Designing a nanobody against a pyocin immunity protein

Much of this site on the pyocin immunity protein of the Pseudomonas putida group is made of loops, where exposed phenylalanines, prolines and leucines lie among charged residues. The chemical problem is to cover the greasy side chains without stripping water from charges that then find no partner. All structures and binding effects described here are computed, and none has been measured.

Target sequence: MNITQLKTYLDNLGRPLDELVAESIFPSGPILEPFPESLSIFIEPVPGLTASFWAETRAFESISVLLVEGFSEAPVYAHALPEPYSVCKSRESALKIFGEPMLSKGPFKMPIVLQELGGWDKFALTSMGYPELAIVVDYDVQLNVTGFAFTVKETGYERDRAEAQSLIAASEPHRS

Starting nanobody (VHH) sequence: EVQLVESGGGLVQAGGSLRLSCVASGIDYNLENVAWYRQPPGNERDWVATILEIYVKFADSVKGRFTVSRDNAKNTLYLQMNSLEPEDTATYYCWDFRLDIWGQGTLVTVSS

Predicted starting complex, target first:
């Protein structure tokens, strides 16, 4: 994927799937659902590159690149990435390129059998000219980069979870 | 705080079937990044299955016998276990590996 192709995806995050298909940004091919009535739906333009959409609105929320075979049957992305992503090989590099993460998780407490779960960082893409976007960088246990996800800052899942928590807090007078 | 709760464990004869449930309590959320693990008595936790968005993978020891499904209305992930063998005896756990949240487990005992 060259810089122009990546820029096309980043410029269109947040837009509805039907408009993106009409503009030939995504193919009109099959939409992937992991389970009936999934909250997220997916397109795989090429192996190892996955676009996700919020099912209710069909908004383009994330595009993910898998660089290393993990514990799933997900295919690895076989093509080069543009700089700086092509040289972002470790957590140390990610911190230099993107700055302080907005959110971090891991390494995970009980991943011993799988050993590929070194956690992840979520960064704002402000340094790349996309202040309204974020990047999630995934790591193995040696903190080598295993993948990237370019995402809207708040997904439909995150928004619905926050709304549900707010409604629970407002409607529950007292519980132990 | 989100908690995962497994249920559906019990005693079953070899060749039998059980369906385990993993449900998120506290608030709704999407169970799209979940793994099943099991811990046989006196042994380490072994990987059973992984759900990663559109991808599902099973350990070789359970492939073809175990399947996964989801009920979005109940925010529940299911592990269907068929053709159970005594070697499947274990405490079964679900794990959300994006949030690093484990359930407390449900015991499955398979007798001959």
């Amino acid at each position: 994927m060259n810089i122009t192709q990546l820029k096309t995806y980043l410029d269109n995050l947040g837009r509805p799937l039907d408009e993106l298909v009409a503009e030939s940004i995504f193919p009109s091919g099959p939409i992937l659902e992991p389970f009936p009535e999934s909250l997220s739906i997916f397109i795989e333009p090429v192996p190892g590159l996955t676009a996700s959409f919020w099912a209710e609105t069909r908004a383009f929320e994330s595009i993910s690149v898998l660089l290393v075979e993990g514990f799933s049957e997900a295919p690895v992305y076989a093509h080069a990435l543009p700089e700086p992503y092509s040289v972002c090989k470790s957590r140390e590099s990610a911190l230099k390129i993107f700055g302080e993460p907005m959110l971090s998780k891991g390494p995970f407490k009980m991943p011993i059998v799988l050993q590929e779960l070194g956690g992840w960082d979520k960064f704002a893409l402000t340094s790349m000219g996309y202040p309204e976007l974020a990047i999630v960088v995934d790591y193995d246990v040696q903190l080598n980069v295993t993948g990237f996800a370019f995402t809207v800052k708040e997904t439909g899942y995150e928004r619905d979870r926050a709304e549900a928590q707010s409604l629970i807090a407002a409607s529950e007078p007292h519980r132990s | 705080e989100v908690q995962l709760v497994e249920s559906g464990g019990g005693l079953v004869q070899a060749g039998g079937s059980l369906r385990l449930s993993c449900v998120a309590s506290g608030i709704d959320y999407n169970l799209e990044n979940v793994a099943w693990y099991r811990q046989p008595p006196g042994n380490e936790r072994d990987w059973v299955a992984t759900i990663l968005e559109i991808y599902v993978k099973f350990a070789d020891s359970v492939k073809g016998r175990f399947t996964v499904s989801r009920d979005n209305a109940k925010n529940t992930l299911y592990l269907q276990m068929n053709s159970l063998e005594p070697e499947d005896t274990a405490t079964y756990y679900c794990w959300d590996f994006r949030l690093d949240i484990w359930g407390q487990g449900t015991l499955v005992t398979v007798s001959s």

Numbering runs sequentially along each chain, without an antibody scheme. Mutations are always in the binder, and each mutant is compared with the parent, the best design so far.

Mutant 1. With Glu32Tyr, Thr50Val and Asp100Tyr, predicted affinity stays about the same. In CDR1, Tyr32 turns a glancing contact into packing on target Pro34 and Ser40 and a hydrogen bond to the Leu39 backbone. Val50 in CDR2 keeps target Phe71. In CDR3, Tyr100 spreads beyond target Phe108 to Lys105, Leu117 and Trp120. More contact does not guarantee a gain, and the starting design remains the parent.

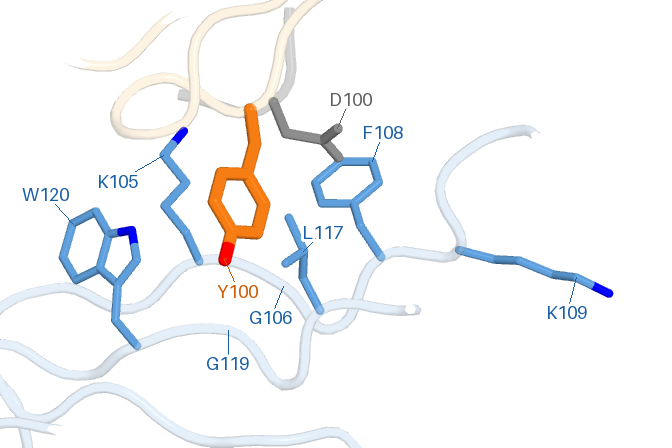
Asp100Tyr near target Lys105, Phe108, Leu117 and Trp120, with the old side chain gray, the new one orange and target residues blue. These views use one predicted model apiece and draw its polar contacts as dashes; a bond that most other predictions lack is treated as absent in the text.

Mutant 2. Following Tyr29Ile, the modelled complex shows impaired binding. The parent's CDR1 tyrosine rests on target Tyr157, and a branched aliphatic chain may be a poor substitute for that ring. The mutant cannot be placed reliably, so this remains an inference.

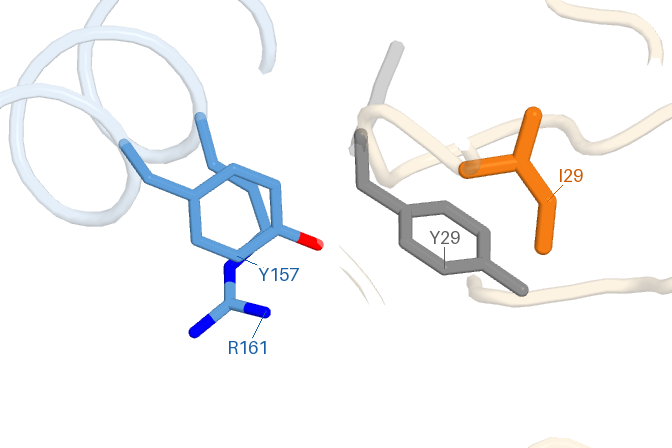
Tyr29Ile laid onto the parent's pose, with target Tyr157 and Arg161.

Mutant 3. The predicted outcome for Ile54Phe, Tyr55Arg and Arg98Lys is a gain over the parent. In CDR2, Phe54 keeps target Leu32 and Phe42 and adds Glu33, Glu44 and Thr50. Arg55 turns a hydrogen bond with target Glu44 into a salt bridge, still lying against Ala74 and Pro75. In CDR3, Lys98 gives up packing on target Trp120 but keeps its backbone hydrogen bond there and the salt bridge to Asp138. Broader packing and charge pairing could both help, but the credit cannot be divided. All three mutations pass into the new parent.

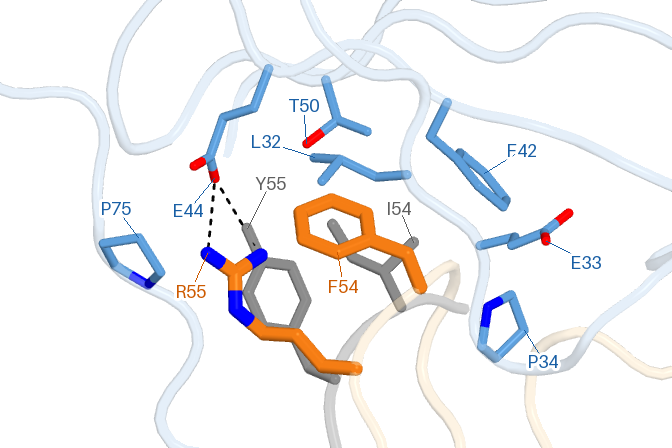
Ile54Phe and Tyr55Arg with target Leu32, Phe42, Glu44, Thr50 and Pro75.

Mutant 4. The model suggests that Glu53Phe leaves affinity roughly where it was. Like the glutamate, the ring in CDR2 lies on target Phe42 and Thr50, and it also reaches Ser64. The negative charge appears dispensable here.

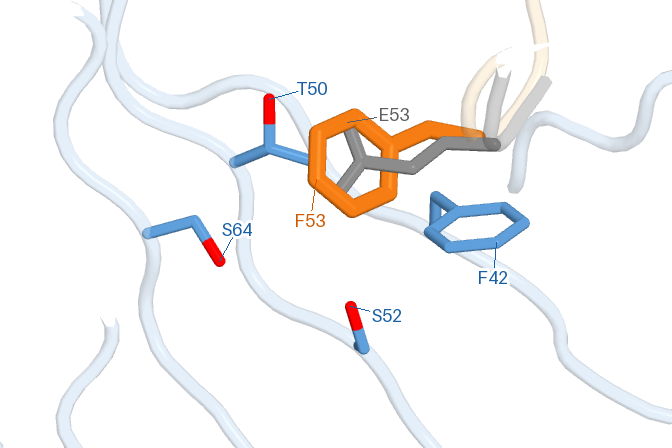
Glu53Phe with target Phe42, Thr50, Ser52 and Ser64.

Mutant 5. With Gly26Leu, Phe54Trp and Phe97Thr, predicted binding persists at about the parent's strength. Leu26 in CDR1 gains target Ala164, Leu167 and Ile168, Trp54 covers the same residues as phenylalanine, and Thr97 in CDR3 lets go of target Phe71. Binder Trp47 now meets that ring, so gains and losses may cancel.

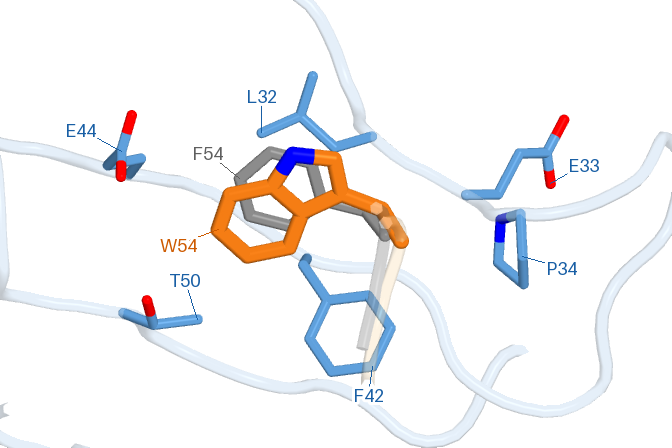
Phe54Trp with target Leu32, Glu33, Phe42, Glu44 and Thr50.

Mutant 6. Should Ile27Glu be adopted, the target is expected to be held about as tightly. This CDR1 position trades packing on target Tyr157 for a salt bridge to Arg161. The new ion pair may only repay the lost packing and the cost of shedding water.

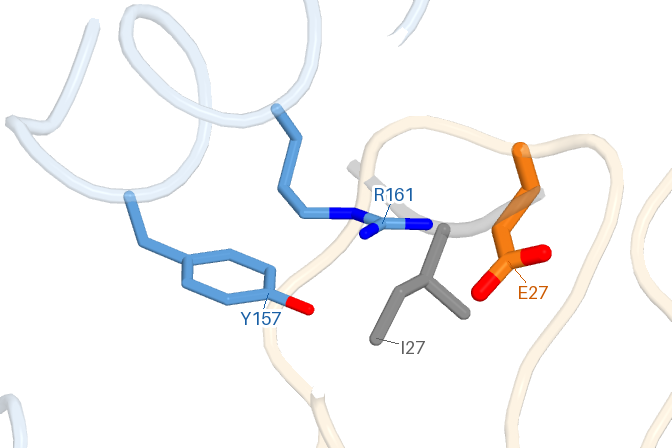
Ile27Glu with target Tyr157 and Arg161.

Mutant 7. Predicted affinity for Gly26Gln is essentially unchanged. Glycine only grazes target Arg161, and glutamine finds no lasting partner. The salt bridge from binder Lys98 to target Asp138 disappears, as in mutant 5, without evident cost.

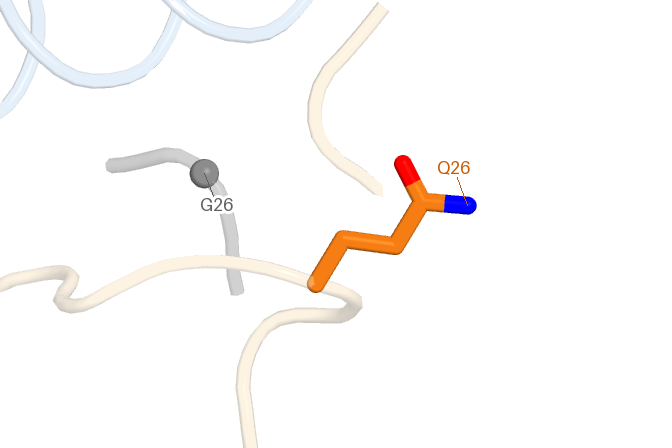
Gly26Gln with the parent laid onto the new pose and no target residue near enough to draw.

Mutant 8. Following Asn30Ser, Glu53Gly and Phe54Leu, the modelled complex shows severely impaired binding. In the parent, Asn30 in CDR1 touches target Leu39 and Tyr157, while the other two cover the patch around target Phe42. All three side chains shrink, but without a trustworthy pose this mutant cannot show which change matters.

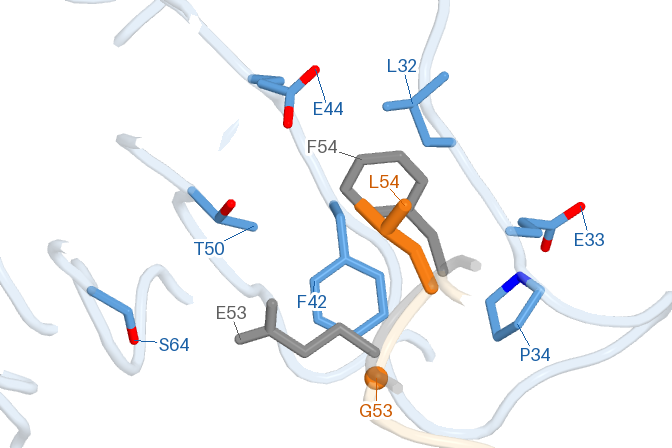
Phe54Leu and Glu53Gly with target Leu32, Phe42, Thr50 and Ser64.

Mutant 9. Against the parent, the computed outcome for Asp100Gln is a loss. Glutamine still touches target Phe108, but nearby binder Lys98 loses both its salt bridge to target Asp138 and its backbone hydrogen bond to Trp120. Since the salt bridge can go harmlessly, a shift in the CDR3 backbone is the likelier cause.

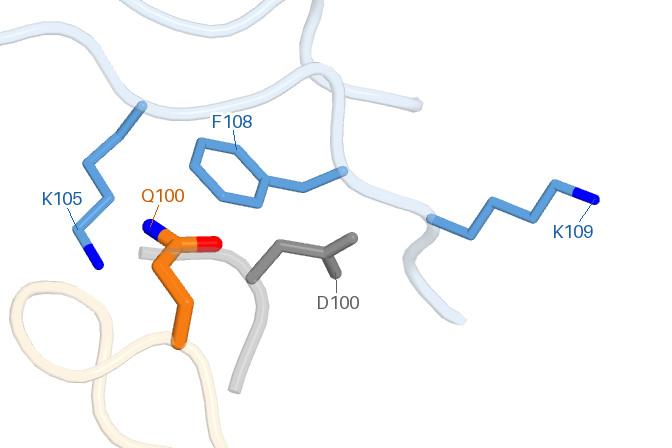
Asp100Gln with target Lys105, Phe108 and Lys109.

Mutant 10. The model suggests that Glu53Asp leaves affinity much as before. The shorter acid keeps target Phe42 but no longer reaches Thr50, a contact that appears optional.

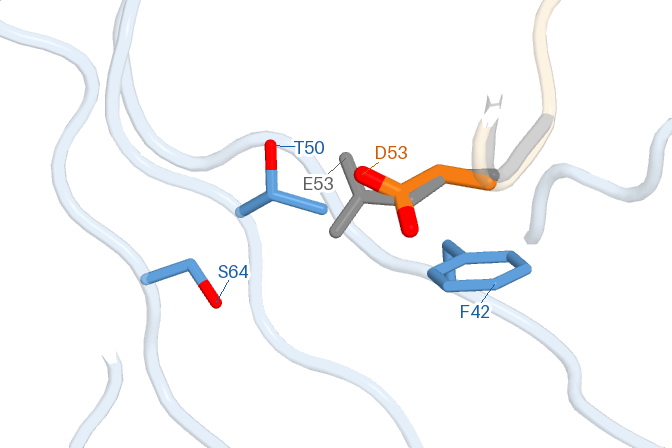
Glu53Asp with target Phe42, Thr50 and Ser64.

Mutant 11. With Asn30Ser, Phe54Leu and Lys57Tyr, the predicted strength of binding shrinks sharply. Tyrosine cannot reproduce the salt bridge from Lys57 in CDR2 to target Glu73. However, the pose is again unreliable, and the other two mutations are shared with mutant 8, so the lost charge cannot be singled out.

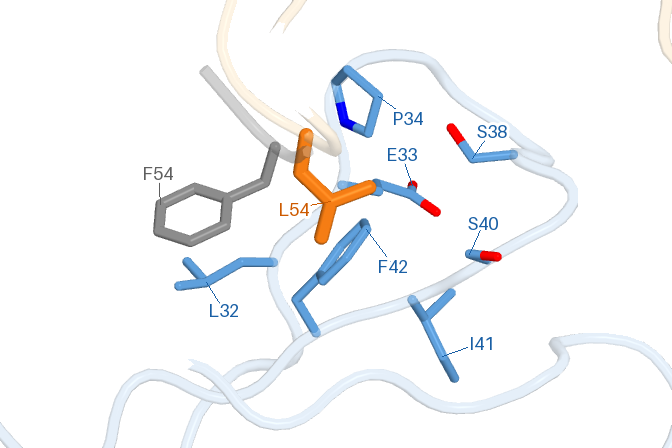
Phe54Leu laid onto the parent's pose, with target Leu32, Pro34, Ser40 and Phe42.

Mutant 12. Should Phe54Ala be adopted, the target is predicted to be held about equally tightly. Alanine retains only target Leu32 and Phe42, while binder Ile27 and Tyr29 gain contacts along the target helix from Arg161 to Ile168. Those may compensate, but the ring is evidently not required.

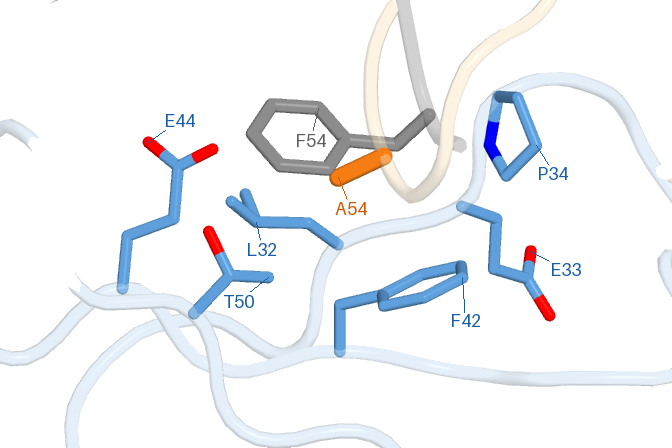
Phe54Ala with target Leu32, Glu33, Phe42, Glu44 and Thr50.

Mutant 13. Predicted affinity for Glu53Thr goes down. Threonine keeps target Phe42 and loses Thr50, just as aspartate does harmlessly. This time, though, binder Arg55 also leaves target Pro75, and binder Phe97 leaves target Phe71. Branching next to the backbone may disturb how CDR2 sits.

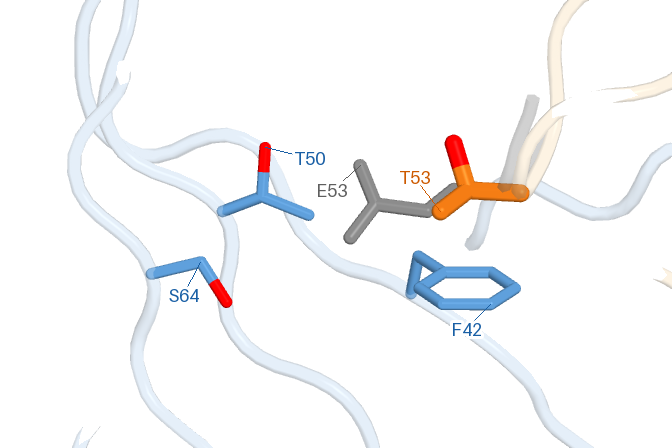
Glu53Thr with target Phe42, Thr50 and Ser64.

Mutant 14. Following Phe54Leu alone, the modelled complex shows greatly impaired binding and no dependable pose. This mutation could therefore account for mutants 8 and 11 by itself. Lost bulk around target Leu32 and Phe42 cannot be the reason, since alanine is tolerated, and the contacts leave the result unexplained.

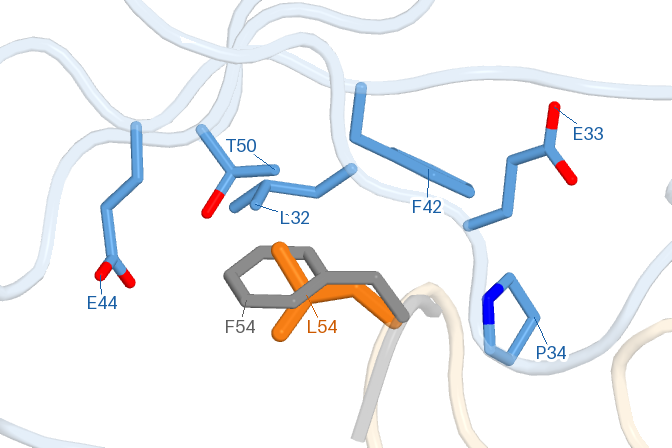
Phe54Leu with target Leu32, Pro34, Phe42, Glu44 and Thr50.

Mutant 15. The predicted outcome for Asn30Arg, Leu99Asp and Asp100Lys is a loss relative to the parent. Arg30 keeps target Leu39 but loses Tyr157. In CDR3, Asp99 replaces a barely engaged leucine and pairs with target Arg161, while Lys100 stays on Phe108. A positive charge at 100 may sit badly near target Lys105 and Lys109, though no mutation is isolated here.

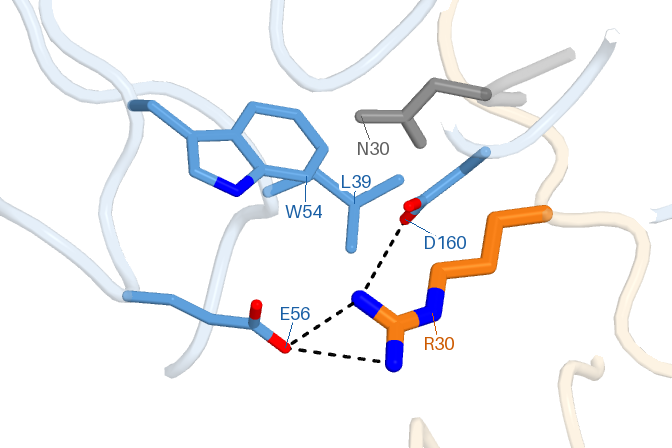
Asn30Arg with the parent laid onto the new pose, near target Leu39, Trp54, Glu56 and Asp160.

Mutant 16. The model suggests that Phe97Ala leaves affinity lower than before. The parent's ring packs on target Phe71, whereas alanine merely brushes Phe108 and Leu117. Lost aromatic packing is a plausible cause. Threonine is tolerated in mutant 5, but there other changes may compensate.

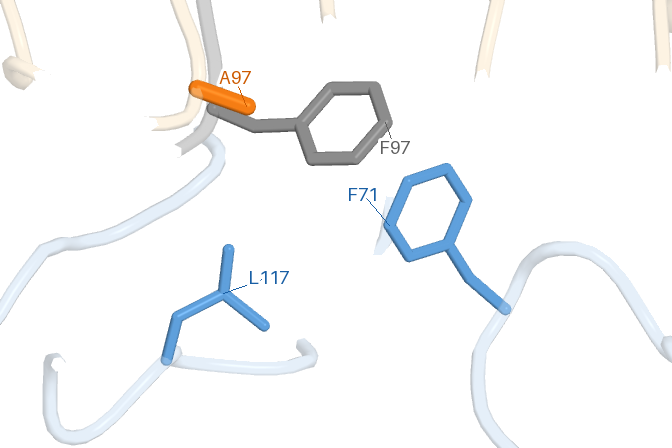
Phe97Ala with target Phe71 and Leu117.

Mutant 17. For Leu31Pro, the predicted strength of binding grows. Leucine has no stable target contact and proline only skims target Tyr157, but binder Ile27 gains target Ala164 and Ile168, and binder Val2 reaches Gln165. Proline restricts the backbone, so it may hold CDR1 in a shape that suits this helix. The mutation joins the parent.

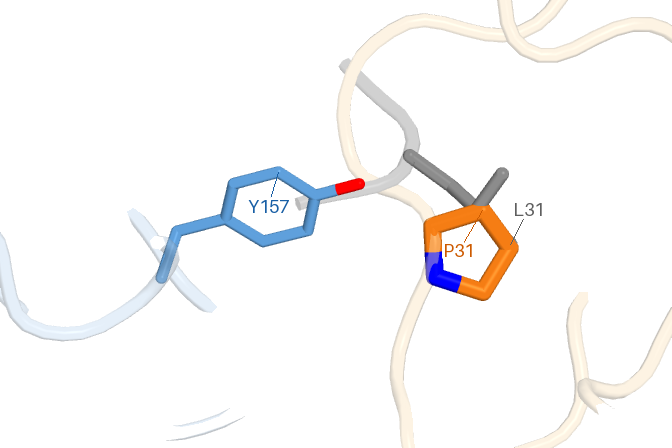
Leu31Pro with target Tyr157.

Mutant 18. Should Asp28Thr be adopted, the target is expected to be held more tightly. Aspartate in CDR1 has no steady partner, and threonine scarcely reaches target Ala164. Elsewhere, binder Val2 leaves target Gln165, binder Tyr37 gains target Val113, and binder Asp100 hydrogen-bonds to the backbone of target Lys109, on which binder Trp102 now packs. Removing an unpaired charge may let the binder settle differently, although the local contacts explain little. The mutation is kept.

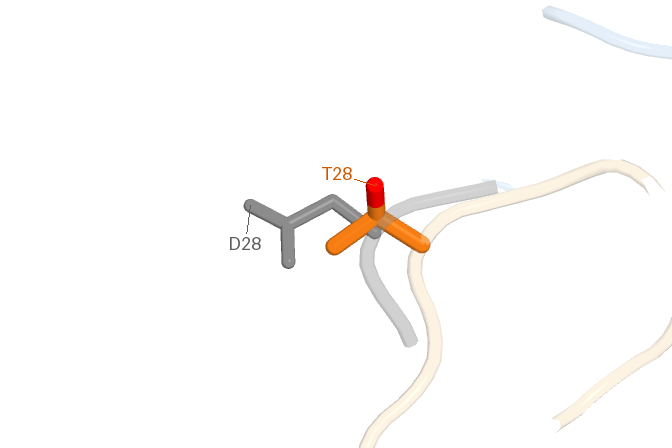
Asp28Thr, with no target residue near enough to draw.

This last mutant is the best design, carrying Asp28Thr, Leu31Pro, Ile54Phe, Tyr55Arg and Arg98Lys. It is predicted to bind far better than the start, with moderate confidence in the modelled interface.

Final sequence: EVQLVESGGGLVQAGGSLRLSCVASGITYNPENVAWYRQPPGNERDWVATILEFRVKFADSVKGRFTVSRDNAKNTLYLQMNSLEPEDTATYYCWDFKLDIWGQGTLVTVSS

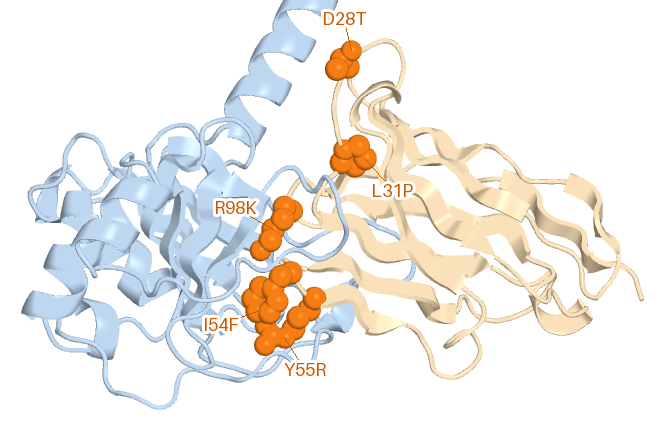
The whole final complex, with the target pale blue, the binder pale orange and the changed side chains as orange spheres.

The predictions favor aromatic residues at binder positions 29 and 97, facing target Tyr157 and Phe71. They favor proline at 31 and threonine at 28, which hardly touch the target and probably act indirectly. The best CDR2 combines Phe54, over target Leu32 and Phe42, with Arg55 and Lys57 opposite target Glu44 and Glu73, though neither charge is tested alone. In CDR3, the predictions favor keeping Asp100 and the backbone hydrogen bond from Lys98 to target Trp120. Binder Trp95 and Trp102, never varied, cover the target's largely hydrophobic loop from Phe108 to Leu117.

The predicted changes to avoid are leucine at 54 above all, then isoleucine at 29, threonine at 53, alanine at 97 and glutamine at 100. Extra bulk at 53 or a new salt bridge from 27 brings no computed benefit, so each added contact must be weighed against what it displaces.